Sequence edits in a minibinder against a Nonomuraea anti-sigma factor antagonist

The target is an anti-sigma factor antagonist from Nonomuraea.

Target sequence: MIVRPDGEGTVLLAGELDTLGARVLREHLESWFLRPSGRRLVLDASAVTFMDVAGLRVLVWAHERLGESGGELVLRRPAHPVLRLLDVCGPHGLVIDLD

Starting binder sequence: MMKIIEALFDLLDVLPDELASEVNRVALRYIESRDPEKFRDELERVYEKHISELSEEEREAFEEVLKEVDEEIEEERAARQ

This is the structural model for those sequences.
């Protein structure tokens, strides 16, 4: 799992968002959340090749964490494995941007 | 299925990584098959295999998932009438 900042407020995700990938992402975002922020965080998921329930859990956690501070999480261009899981499991409040 | 997924979140939050990975694989099969009866059976086997190693919190989280699965099975049965 690769987690890469891609400009202001955007993070690029690549690879497998499974138990290990979810841990990598969570650690990165915990560091990100330490900074002053009241704005959007965009997670670009176009290069995610696999996602399971642990991956979904970390996305929902990030969504809730940003909501607590008045911010917003946007899941941008989710790849097919991500969309398939959200379709089956429900979006759990996640905001999707297909553009 | 949503209630089951929410209970799974709580379970995955408390389990050590190796066991969480095992539960996650079982959950993925359920997501793909949409077969709650098979999911219940597989998850119960994982629970029984590890029950002597589990903390009280871990046991409670496992049992909540099994409860939600049982409720889903009953709701599906009732909906077919």
């Amino acid at each position: 799992m690769i987690v890469r900042p891609d400009g202001e407020g955007t993070v690029l995700l690549a690879g497998e968002l499974d138990t290990l990938g979810a841990r990598v992402l969570r650690e990165h975002l915990e560091s990100w959340f330490l900074r002053p922020s009241g704005r959007r965080l965009v997670l670009d998921a176009s290069a995610v090749t696999f996602m399971d329930v642990a991956g979904l859990r970390v996305l929902v956690w990030a969504h809730e964490r940003l909501g607590e501070s008045g911010g917003e999480l946007v899941l941008r261009r989710p790849a097919h494995p991500v969309l398939r899981l959200l379709d089956v499991c429900g979006p759990h409040g996640l905001v999707i941007d297909l553009d | 299925m949503m209630k089951i997924i929410e209970a799974l979140f709580d379970l995955l939050d408390v389990l050590p990584d190796e066991l969480a990975s095992e539960v996650n694989r079982v959950a993925l099969r359920y997501i793909e098959s949409r077969d709650p009866e098979k999911f219940r059976d597989e998850l119960e086997r994982v629970y029984e295999k590890h029950i002597s190693e589990l903390s009280e919190e871990e046991r409670e989280a496992f049992e909540e998932v099994l409860k939600e699965v049982d409720e889903e099975i009953e709701e599906e049965r009732a909906a077919r009438q």

All structures and effects on binding described here are computed predictions, not measurements.

The first variant, M1->L/E6->K/F9->W, scores below the starting design, which remains the parent sequence. At the binder's N-terminus, L1 meets target V88 as M1 does, while K6 in helix 1 gives up the faint contact of E6 with target H92. W9 covers the same target residues as F9 (V53, L56, R57, V60 and H92) and adds a hydrogen bond to the V53 backbone. However, binder L12 loses its contact with target V53, binder S21 loses its hydrogen bond to target T19, and binder N24 trades a bond to the V53 backbone for one to T19. The larger ring may disturb the fit, although no edit is tested alone.

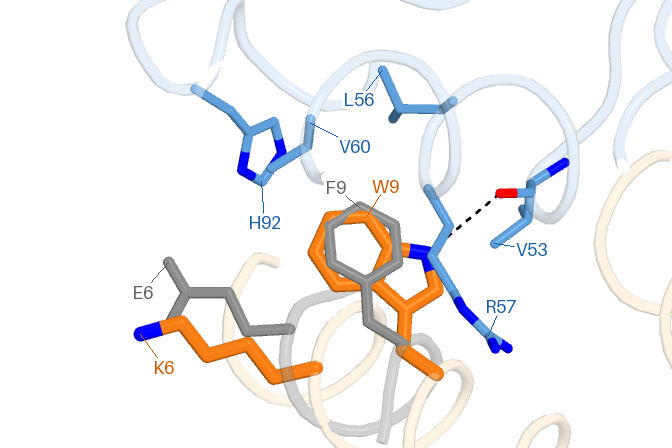
Binder edits F9->W and E6->K with target V53, L56, R57, V60 and H92, showing old side chains in gray, new ones in orange and target residues in blue. Each close-up shows one of several predicted models, with close polar atoms joined by dashes; the text goes by what most predictions agree on, which may be fewer bonds.

With L8->D in helix 1, predicted affinity falls sharply and the edit is dropped. Binder L8 only grazes target V53, yet the aspartate variant cannot be placed reliably on the target. So small a contact does not explain the loss. The leucine may support the binder's own core, where a charge would be costly.

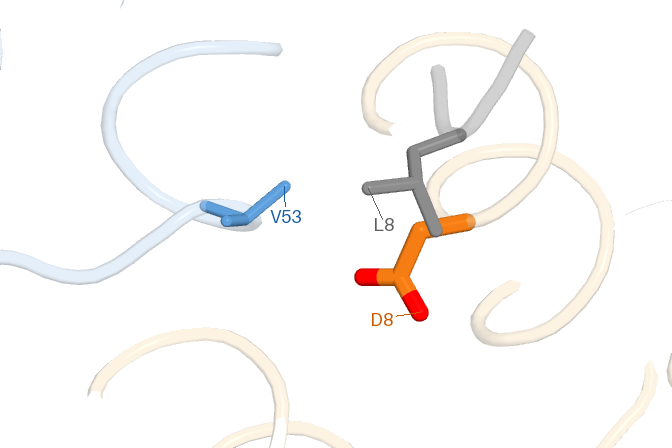
Binder edit L8->D beside target V53.

N24->D, in helix 2, has a large positive predicted effect, and this variant becomes the parent sequence. Binder N24 rests against target D52 and hydrogen bonds to it and to the backbone of target V53. D24 keeps the backbone bond, adds bonds to target T19 and the A54 backbone, and also lies against A54. Target V53 and A54 begin a helix, where exposed backbone NH groups typically suit a carboxylate. This probably outweighs losing the hydrogen bond to D52 and placing two negative charges close together.

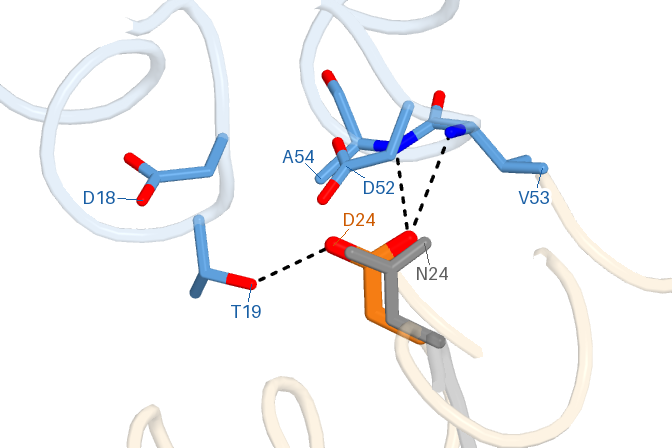
Binder edit N24->D with target D18, T19, D52, V53 and A54.

The variant L8->I/D17->S/A27->G scores far below the parent sequence and is discarded. In helix 2, binder D17 forms a salt bridge with target R23, which S17 only brushes. Binder positions 8 and 27 have marginal contact with target V53 both before and after. The lost bridge, a β-branched residue at position 8 and a helix-weakening glycine could each contribute, and their effects cannot be separated.

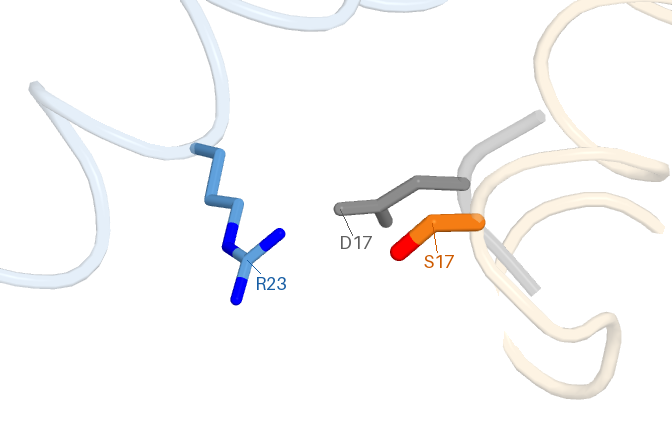
Binder edit D17->S beside target R23.

For F9->W/D24->M/R34->K, the predicted effect is strongly negative, so the parent sequence stands. The modelled placement is too uncertain to assign new contacts. Methionine cannot reproduce the hydrogen bonds from binder D24 to target T19, V53 and A54, which is a plausible cause. Tryptophan may also crowd the site of binder F9, whereas the loop residue R34 has only a glancing contact with target V88 to lose.

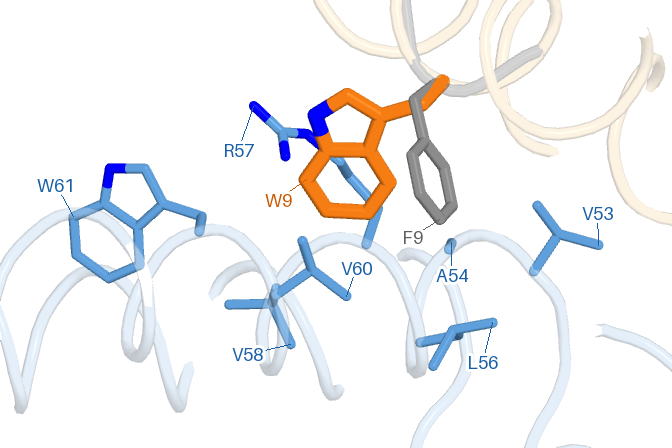
Binder edit F9->W, with the variant laid onto the earlier design's pose, among target V53, A54, L56, R57, V58, V60 and W61.

L8->T lowers predicted affinity steeply and is not kept. As with aspartate, no dependable binding arrangement emerges, although the original leucine hardly reaches target V53. Threonine is uncharged, so charge alone cannot account for both results. A need for leucine's nonpolar bulk and shape within the binder would fit all three replacements at this position.

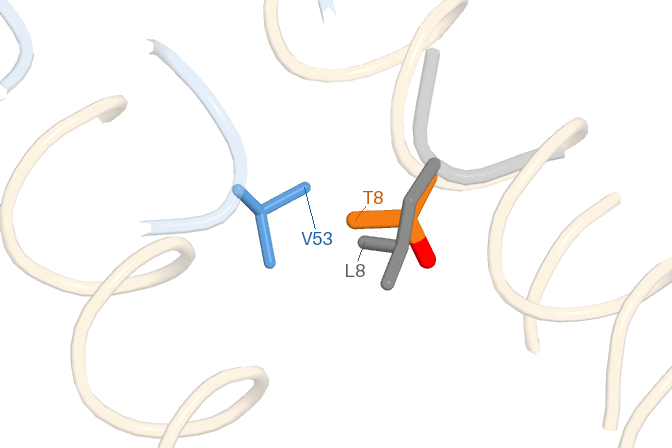
Binder edit L8->T beside target V53.

F9->M scores below the parent sequence, and phenylalanine stays. Binder M9 still reaches target L56, R57, V60 and H92, but not V53. Binder E6 moves against target H92, while binder D24 loses its bond to the target V53 backbone and binder L28 leaves target D52. A flat, rigid ring appears to span this largely nonpolar patch better than a flexible chain.

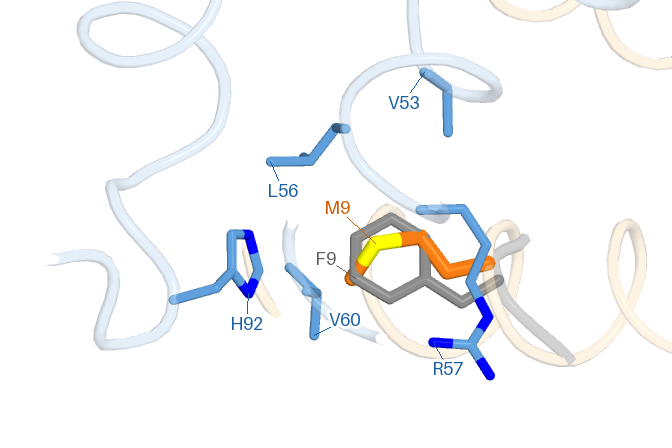
Binder edit F9->M with target V53, L56, R57, V60 and H92.

With M2->R/S21->R/L28->M, predicted affinity rises, and all three edits enter the parent sequence. In helix 2, binder M28 exchanges the leucine's contact with target F50 for one with L85 while staying against D52. Binder R21 lies against target T19 without the serine's hydrogen bond. In helix 1, M2 skims target C89 and H92, and R2 skims only H92. Binder D24 also loses its close fit against target A54. These changes do not clearly explain the gain, and no one edit can be credited.

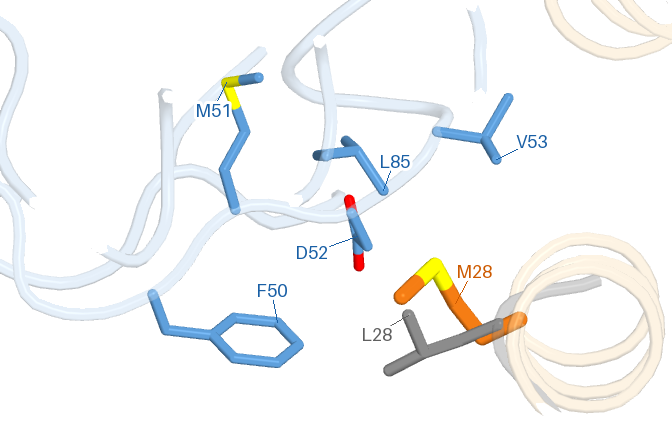
Binder edit L28->M with target F50, M51, D52, V53 and L85.

E75->R leaves predicted affinity essentially unchanged and is not adopted. Neither residue makes a persistent contact with the target from this position in binder helix 4, which is consistent with the charge reversal being tolerated.

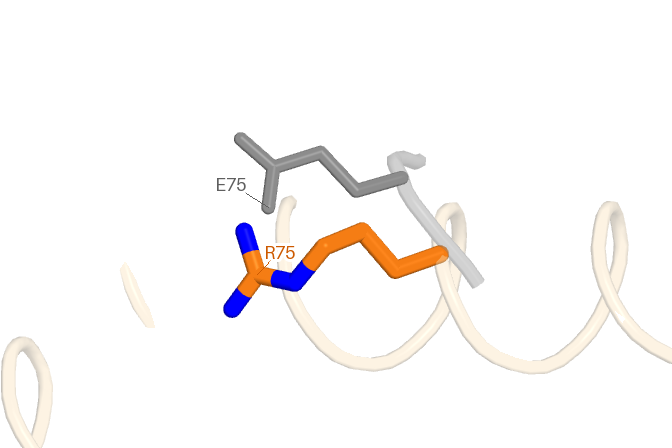
Binder edit E75->R, with no target residue close enough to be drawn.

The predicted effect of D17->F is positive, and the edit joins the parent sequence. The salt bridge with target R23 gives way to a ring lying against target T19, L20 and R23, and binder L12 gains contact with target A54. Covering the leucine and the nonpolar parts of the threonine and arginine is probably worth more than an exposed ion pair. The earlier S17 would supply neither interaction.

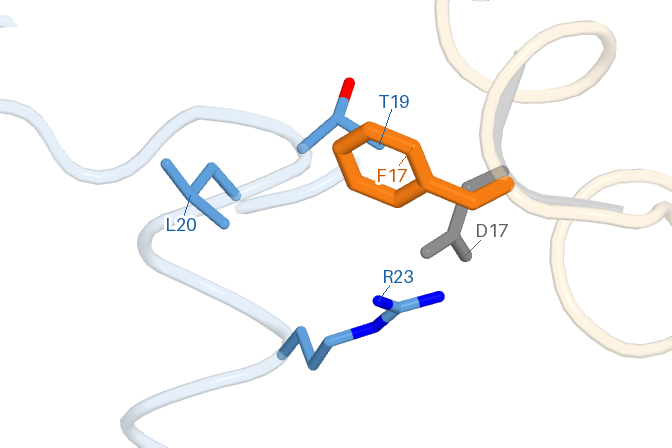
Binder edit D17->F with target T19, L20 and R23.

E6->R scores about level with the parent sequence and is not carried forward. Whereas binder E6 only just reaches target H92, R6 rests against it and forms a salt bridge with target E64. The added contacts bring no evident benefit, perhaps because water competes for charged groups at the edge of the interface.

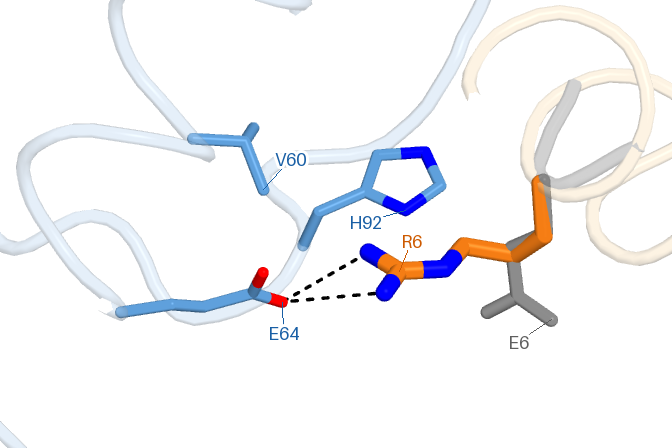
Binder edit E6->R with target V60, E64 and H92.

Predicted affinity falls with F9->H/L12->N/D13->N, all in helix 1, and the variant is set aside. The binder shifts on the target. H9 leaves the phenylalanine's site for target R26 and W61. N12 gives up target V53 and A54 for hydrogen bonds with R57 and, through a backbone group, R23. N13 replaces a salt bridge to target R57 with a hydrogen bond to R26. Binder R2 pairs with target E64, binder I5 moves from target C89 and H92 to R57 and V60, and binder M1 leaves target V88. The new polar contacts apparently do not compensate for the original nonpolar fit, though the edits are not separable.

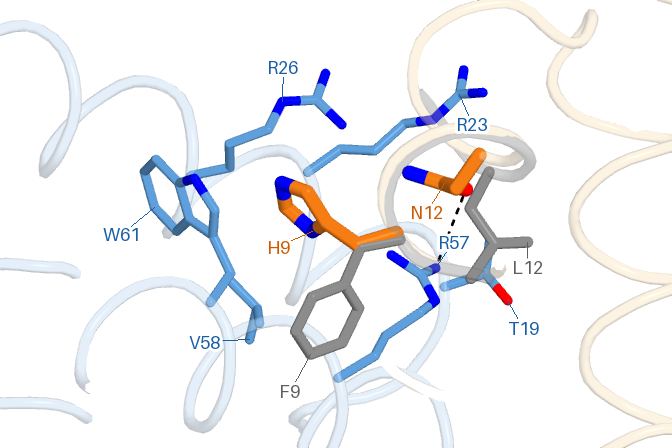
Binder edits F9->H and L12->N, with the old binder laid onto the new pose, among target T19, R23, R26, R57, V58 and W61.

M28->I has a roughly neutral predicted effect, and methionine is retained. Binder I28 keeps the contact with target D52 but not L85. Binder I31 also leaves target L85, and binder D24 loses its bond to the target V53 backbone. In return, D24 settles against target A54 and binder A27 against V53. These changes may offset one another, and they suggest that reaching L85 is not essential at position 28.

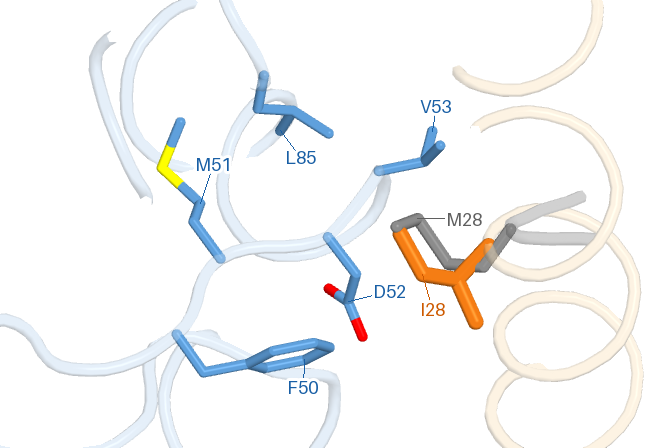
Binder edit M28->I with target F50, M51, D52, V53 and L85.

L12->G scores well below the parent sequence, a large drop, and is rejected. Binder L12 covers target V53 and A54, whereas glycine makes no lasting contact. Binder M1 also loses target V88, and binder D24 loses its contact with target D52 and its bond to the V53 backbone. Removing the side chain likely leaves a gap, and glycine may also loosen helix 1.

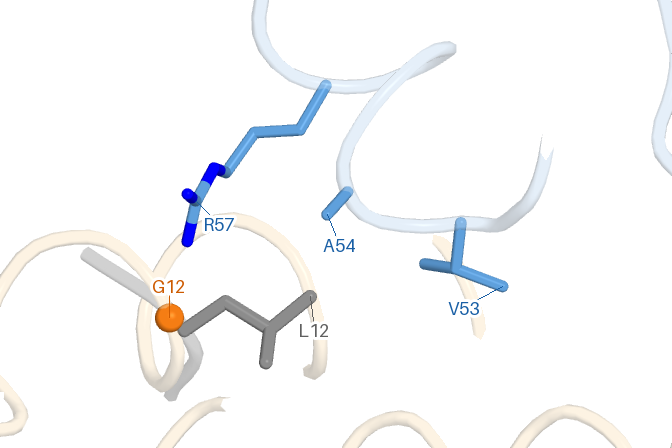
Binder edit L12->G with target V53, A54 and R57.

With E6->R/E32->K/R34->L, predicted affinity holds about steady and the parent sequence is unchanged. Binder R6 again pairs with target E64 and lies against H92. Binder position 32 in helix 2 stays clear of the target, position 34 still only grazes target V88, and binder I31 loses contact with target L85. As with the single edit, the extra salt bridge yields no net gain.

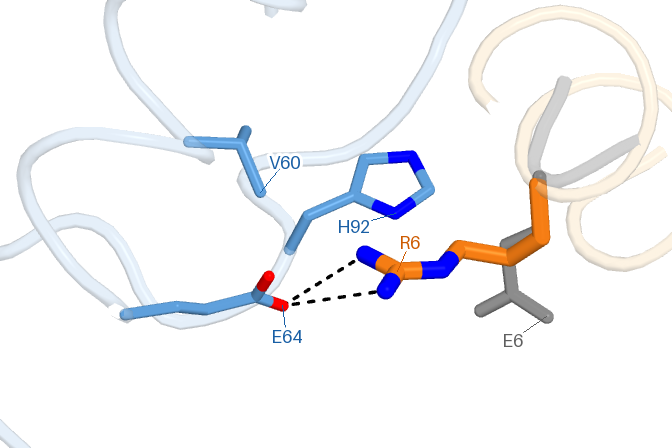
Binder edit E6->R from the three-edit variant, with target V60, E64 and H92.

D13->Q reduces predicted affinity, so aspartate is kept. Binder Q13 still lies against target R57 but cannot form the salt bridge. Binder L12 loses contact with target A54, and binder D24 loses its bond to the target V53 backbone. The charge pair probably helps hold helix 1 in place, a role that the neutral asparagine tried earlier could not fill either.

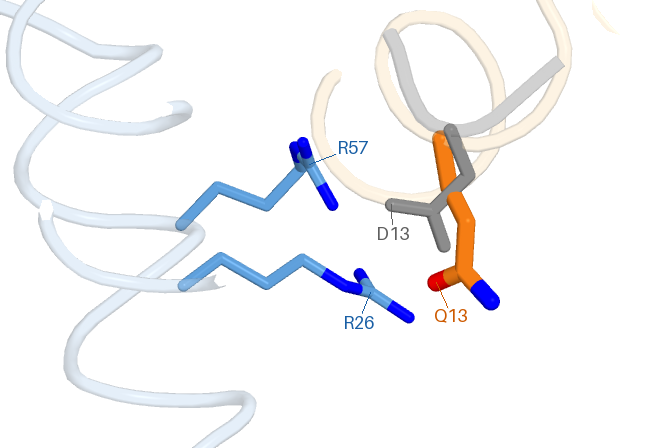
Binder edit D13->Q with target R26 and R57.

The best design overall carries M2->R/D17->F/S21->R/N24->D/L28->M. It scores far above the starting design, and its interface is predicted with confidence.

Final binder sequence: MRKIIEALFDLLDVLPFELAREVDRVAMRYIESRDPEKFRDELERVYEKHISELSEEEREAFEEVLKEVDEEIEEERAARQ

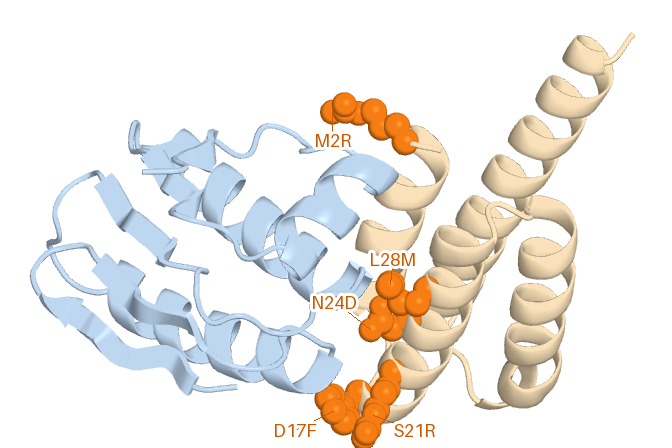
The final complex, with the target in pale blue, the binder in pale orange and side chains that differ from the start as orange spheres.

Against this target, the predictions favor a largely nonpolar interface with two specific acidic contacts. In binder helix 1, they favor phenylalanine at position 9 over target V53, L56, R57, V60 and H92, leucine at 12 against V53 and A54, and aspartate at 13 paired with R57. In helix 2, they favor aspartate at 24 to accept hydrogen bonds from target T19 and the V53 and A54 backbone, and phenylalanine at 17 over T19, L20 and R23. Methionine and isoleucine serve about equally at 28. Binder M1, I5 and I31 together cover target L85, V88, C89 and H92, and binder R21 meets target T19, but none is tested alone.

The predictions disfavor polar replacements for binder L8 despite its minimal target contact, and also methionine at 9, glycine at 12 and loss of the charge at 13. Tryptophan at 9 appears only in poorer multi-edit variants. Reversing the charge at binder position 6 or 75 brings no predicted gain, even where it adds a salt bridge.